# A nanobody at the surface of a thioredoxin

The target is thioredoxin from Aliicoccus persicus.

Target sequence: MRNELSTTEVSSIIQSKSRVIIFGFAPICMTCEISHRMLKIVQETLKFKFYSIDLNYHQEWVQQEQLMSVPVLLLIEDGKIIDRIYAFRDVSYLFEKLENFTVDEQN

Starting nanobody, numbered sequentially along the chain: QVQLQESGGGLVEAGGSLRLSCLGSGLISSLESVGWFRQAPGKEREFVASIYISGGSTNYADSVKGRFTISRDNAKNTVYLQMSSLKPEDTAVYYCAGLRLGSLLVWGQGTQVTVSS

All structures and binding effects described here come from computation, not from measurement.

## CDR3 and the I28 loop

The first trial edits the nanobody at S33->R, L99->F and L105->F, a change predicted to hurt binding. In the parent, meaning the best design so far, S33 hydrogen-bonds to the backbone of target I28, L99 lies against target I28 and C29, and L105 touches target P27, I28 and N56. All three replacements are larger and may crowd this loop. The variant has no reliable placement on the target, so the parent stays.

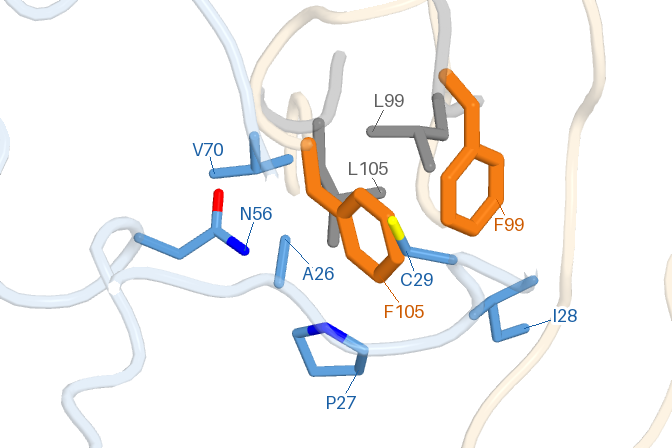
L105->F and L99->F near target P27, I28, C29 and N56, with old side chains gray, new ones orange and target residues blue. The close-ups each come from a single predicted structure, whose polar contacts are dashed; the text counts only contacts that most of the models share.

S103->T with L105->Q leaves the predicted hold on the target looser than the parent's. Binder S103 only grazes target M68, S69 and V70, whereas L105 sits against the nonpolar P27 and I28. A glutamine amide plausibly suits those neighbours less well than leucine, but the modelled complex is too uncertain to show it.

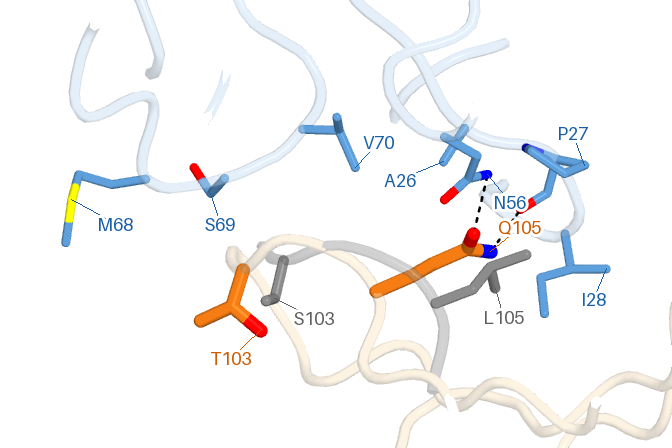
L105->Q and S103->T with target P27, I28, N56 and M68 to V70.

As a result of S33->L and L105->R, predicted affinity is lost. Leucine lacks the hydroxyl that serine can offer the backbone of target I28, and arginine brings a charge to a largely nonpolar contact. Either could explain why no dependable binding mode emerges.

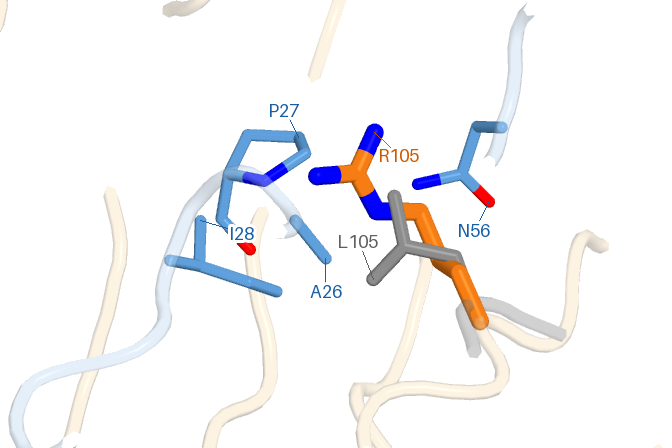
L105->R, overlaid on the parent's pose, beside target A26, P27, I28 and N56.

## CDR1, CDR2 and the edges of the site

The combined E32->Y, G35->H and G102->A change is expected to hurt binding. In the parent, E32 hydrogen-bonds to the backbone of target M30, G35 just reaches target I28, and the backbone of G102 bonds to target S69. The edits remove a carboxylate and add side chains where there were none. The variant cannot be placed with confidence, and the three effects cannot be separated.

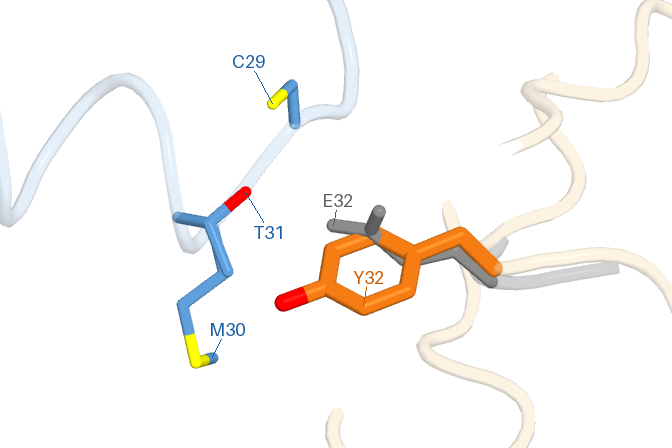
E32->Y, overlaid on the parent's pose, beside target C29, M30 and T31.

Y52->K and S103->P loosen the modelled hold. The ring of binder Y52 rests on target M30, a good pairing for methionine that a charged lysine probably cannot reproduce. Proline at 103 also restricts the CDR3 backbone and removes an amide hydrogen near target V70. The resulting complex is poorly defined.

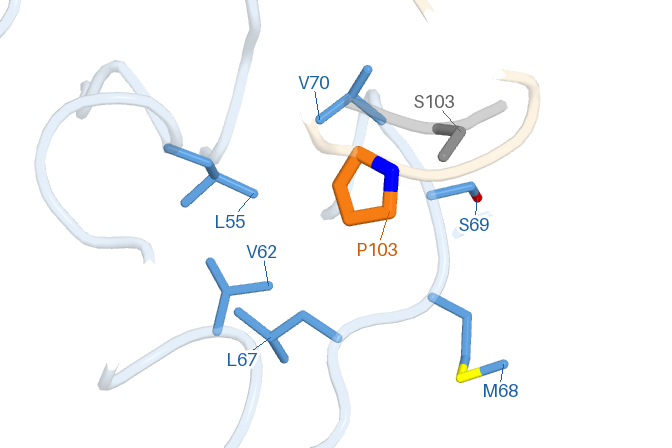
S103->P with target L55, V62 and L67 to V70.

With S50->V and G102->N, predicted affinity is essentially neither gained nor lost. Valine rests against target I28, as serine does. N102 loses the backbone hydrogen bond to target S69 and only brushes M68 and S69. That bond may be dispensable, or valine may compensate for it. The starting design remains the parent.

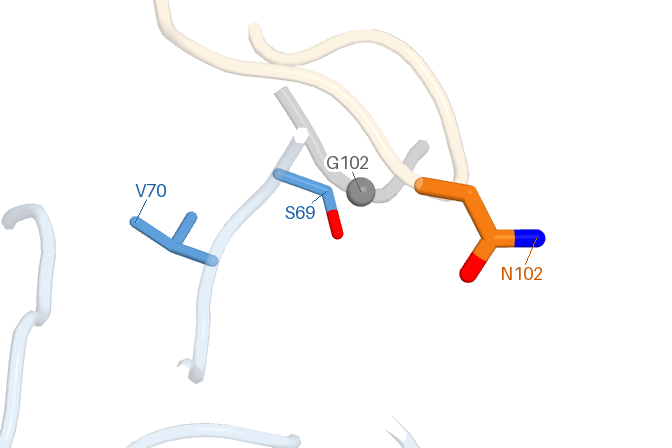
G102->N beside target S69 and V70.

## CDR3 along M68, S69 and V70

The L99->H and L101->P change is predicted to help binding greatly. H99 keeps the leucine's contacts with target I28 and C29 and also reaches V70. Position 101 makes no lasting contact as either residue, so any contribution from proline probably comes through the shape of the loop.

The neighbouring contacts shift too. Binder S103 forms a backbone-to-backbone hydrogen bond with target V70, L104 leaves target L55 and meets M68, and L105 reaches target A26. Binder S33 stops packing against I28, and G102 gives up its bond to S69. CDR3 appears to settle into a better fit, though neither edit can be credited alone. This variant becomes the parent.

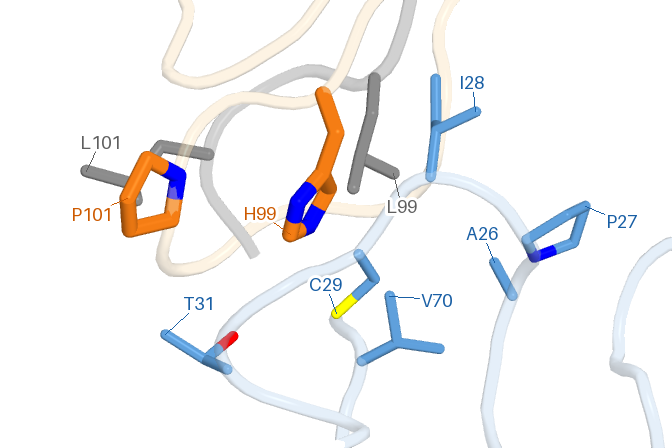
L99->H and L101->P with target A26 to C29, T31 and V70.

G102->S, L104->Y and L105->F leave the predicted hold far looser than the new parent's. Binder L104 now lies against target M68 and S69, and L105 against target A26, P27 and I28. Two aromatic rings may be too bulky for places that leucines fill, although the variant's position is too uncertain to reveal a clash.

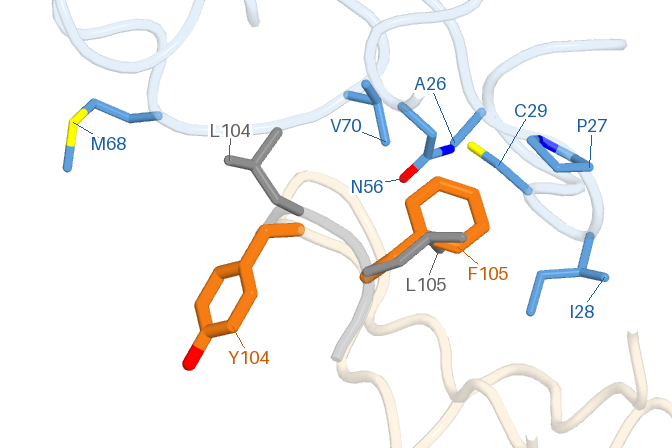
L105->F and L104->Y, overlaid on the parent's pose, near target A26 to C29, M68 and V70.

As a result of S50->I, G102->R and L104->E, much of the predicted affinity is lost. Binder S50 and G102 touch the target only lightly, and both become much larger. Glutamate puts a charge where leucine covers target M68, which is likely to carry a cost in shed water. No credible complex results.

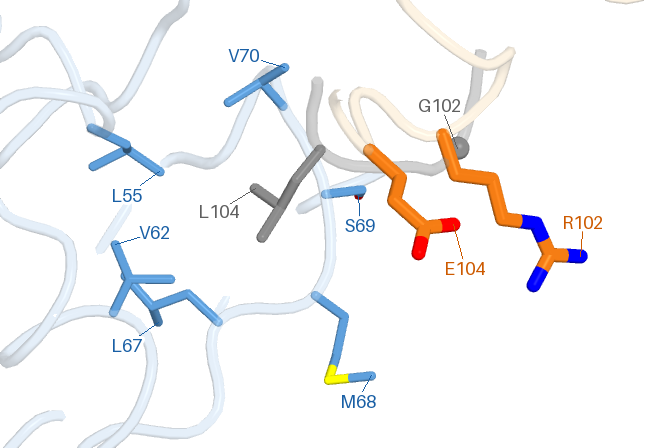
L104->E and G102->R, overlaid on the parent's pose, near target L55, V62 and L67 to V70.

The G98->S, L104->K and L105->V change sharply hurts computed binding, and the model finds no settled arrangement. Lysine tries the opposite charge beside target M68, which suggests that this spot prefers an uncharged partner. However, valine also shortens the side chain facing target A26 to I28, and serine adds bulk where G98 skims I28.

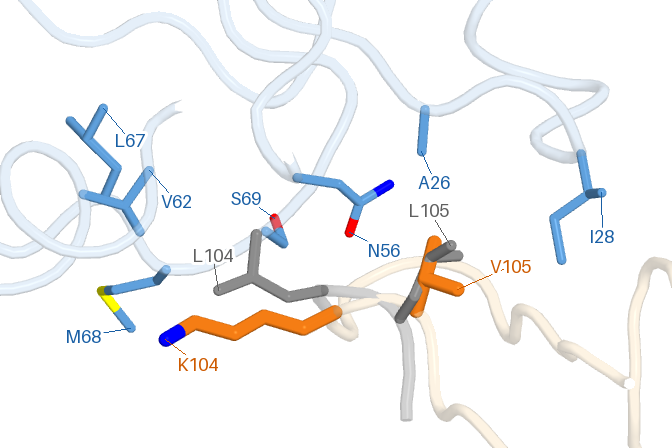
L104->K and L105->V with target A26, I28, N56, V62, M68 and S69.

G102->N with S103->R makes the expected hold much looser. N102 was tolerated in the earlier neutral pair, so suspicion falls on arginine, which could disturb the close backbone pairing of binder 103 with target V70. The parent has since changed, however, and the variant's placement is unresolved, so asparagine is not cleared.

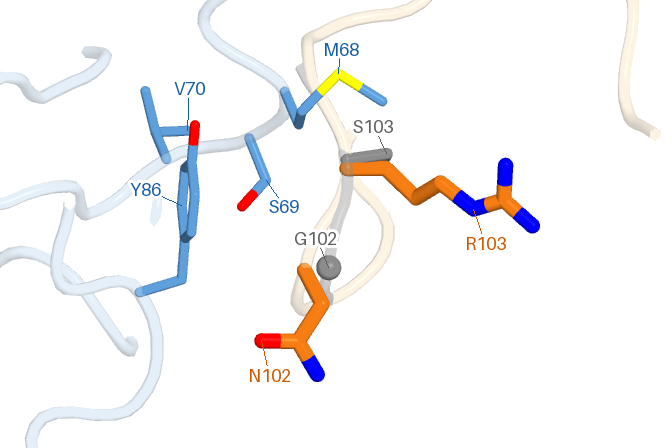
S103->R and G102->N near target M68, S69, V70 and Y86.

## The flanks of I28 and V70

With G98->N and S103->A, predicted affinity is lost. N98 skims target I28 just as glycine does, and A103 keeps the backbone bond to target V70, showing that this bond can form without the serine hydroxyl. Binder E32 even gains a contact with target M30. The contacts do not explain the decline.

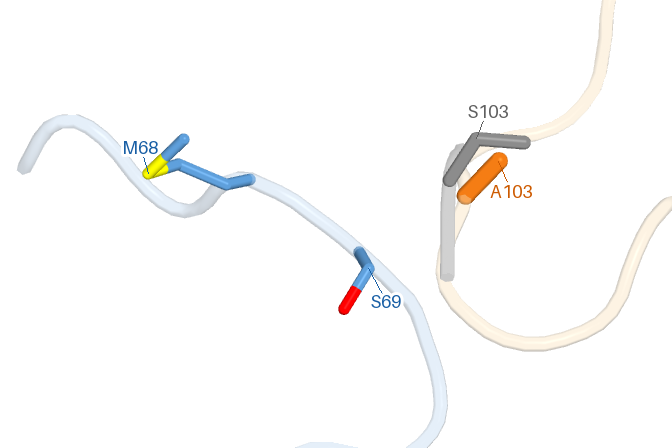
S103->A beside target M68 and S69.

The S50->I and L105->Y change is predicted to hurt binding severely. Both edits add bulk around target I28, which S50 lightly touches and L105 lies against in the parent. Like phenylalanine before it, tyrosine at 105 appears in a variant that cannot be reliably positioned, consistent with limited room beside target A26 and P27.

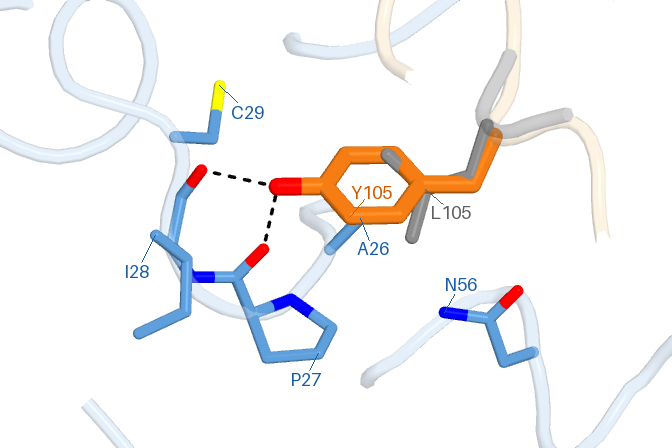
L105->Y with target A26 to C29 and N56.

S103->T and L104->P leave the modelled hold far looser, with no trustworthy geometry. Threonine adds a branch next to the backbone bond with target V70. Proline removes the leucine's reach toward target M68 and S69 and may bend the same stretch of CDR3 out of register.

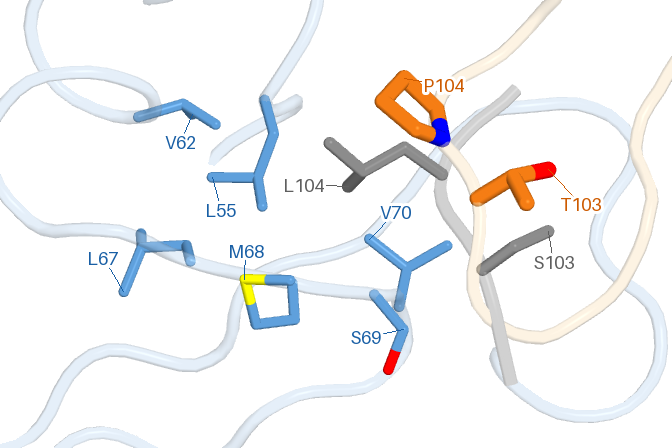
L104->P and S103->T near target L55, V62 and L67 to V70.

As a result of G35->D and L104->P, a great deal of predicted affinity is lost. Proline again replaces the leucine on target M68, while aspartate brings a charge close to the nonpolar target I28. The complex is again indeterminate. The shared proline is a reasonable suspect, though it is never tried alone.

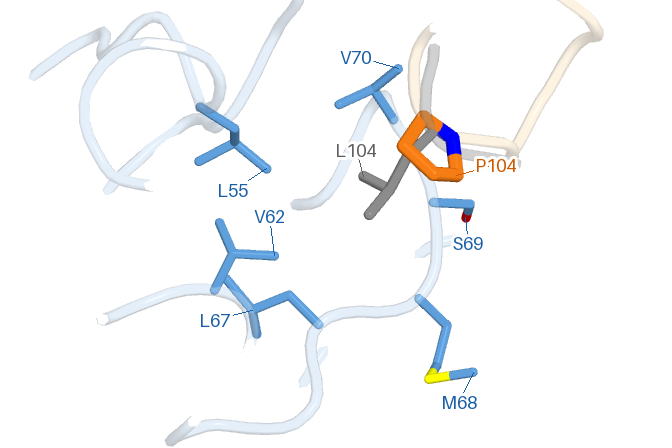
L104->P, overlaid on the parent's pose, near target L55, V62 and L67 to V70.

## Around I28, C29 and M30

The G35->S, Y52->F and S103->G change strongly hurts predicted binding and yields no convincing fit. Phenylalanine keeps the ring that meets target M30, making it chemically the mildest edit. Serine may crowd target I28, and glycine may make the backbone that pairs with target V70 too flexible.

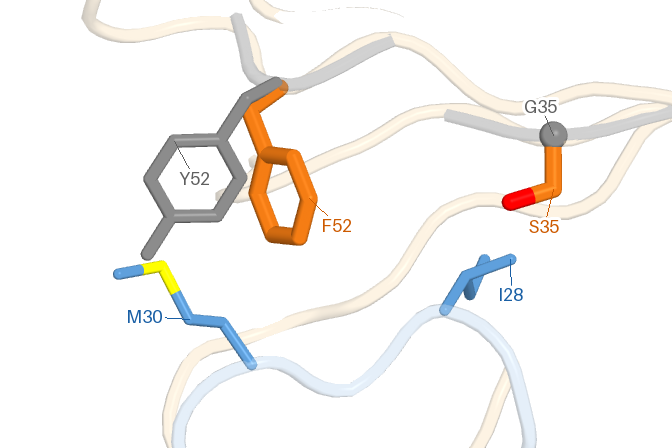
Y52->F and G35->S, overlaid on the parent's pose, beside target I28 and M30.

H99->L, P101->L and G102->V leave the computed hold much looser. The first two restore the starting leucines, undoing the pair that brought binder 99 to target V70, while valine adds a branched side chain near target M68 and S69. The variant finds no clear seat, which supports the value of H99 and P101, although valine may share the blame.

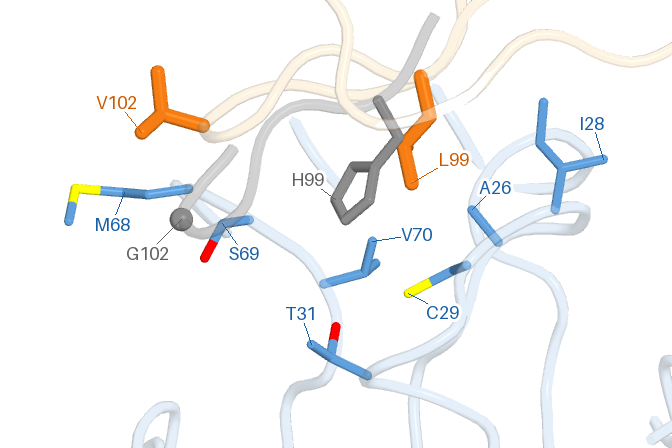
H99->L and G102->V with target I28, C29 and M68 to V70.

With E32->T, S33->A and G98->S, predicted affinity falls steeply. In the parent, binder E32 and S33 hydrogen-bond to the backbone of target M30 and I28, respectively. Shortening one and stripping the hydroxyl from the other may remove both bonds without adding packing, while S98 may crowd I28. The structure is too doubtful to confirm this.

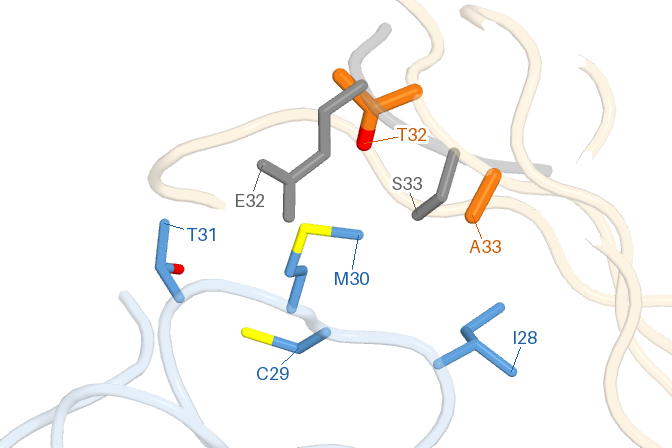
E32->T and S33->A beside target I28 to T31.

The S33->T, Y52->F and L105->P change is predicted to help binding greatly. T33 trades the hydrogen bond to target I28 for packing against I28 and M30, plausibly through its added methyl group. F52 stays on target M30, so that contact does not need the tyrosine hydroxyl. The compact P105 keeps only target A26 from the leucine's contacts.

Elsewhere, binder A97 comes against target I28, and framework R45 forms a salt bridge with target D54. Binder F47 leaves I28, and the hydrogen bonds from binder E32 to target M30 and from binder W107 to target N56 disappear. The nanobody seems to reseat itself slightly, and no single edit can claim the gain. All three are carried forward.

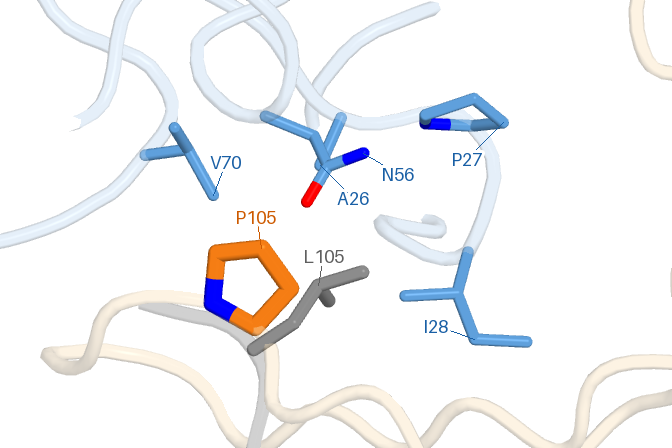
L105->P with target A26, P27, I28, N56 and V70.

## What the thioredoxin surface asks of a binder

The best design overall carries S33->T, Y52->F, L99->H, L101->P and L105->P. It has a confidently modelled interface and is predicted to bind far better than the starting nanobody.

Final sequence: QVQLQESGGGLVEAGGSLRLSCLGSGLISSLETVGWFRQAPGKEREFVASIFISGGSTNYADSVKGRFTISRDNAKNTVYLQMSSLKPEDTAVYYCAGHRPGSLPVWGQGTQVTVSS

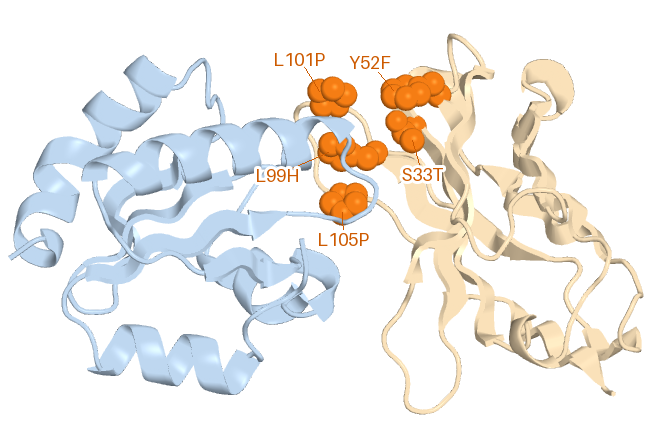
The whole final complex, with the target pale blue, the binder pale orange and the side chains that differ from the start as orange spheres.

The predictions favor close, uncharged packing around the target loop from A26 to M30. Target I28 is the centre, met by binder T33, F37, A97 and H99. Target M30 takes an aromatic ring at binder 52 and the small, branched threonine at 33. The compact P105 fits against target A26, while framework W107 covers target P27 and N56.

Along the second target loop, they favor H99 together with P101, serine at 103 with its backbone paired to target V70, and a nonpolar leucine at 104 against target V62, M68 and S69. The salt bridges come from the framework, with binder E44 meeting target R2 and binder R45 meeting target D54. Several early hydrogen bonds prove expendable as the packing changes.

The predictions disfavor long side chains at binder 33, aromatic or long polar ones at 105, and charge, aromatic bulk or proline at 104. The glycines at 35 and 98 are best kept, and small residues are the safer choice at 50 and 102. Because every trial combines edits, these preferences are inferred from combinations, and each remains to be tested alone.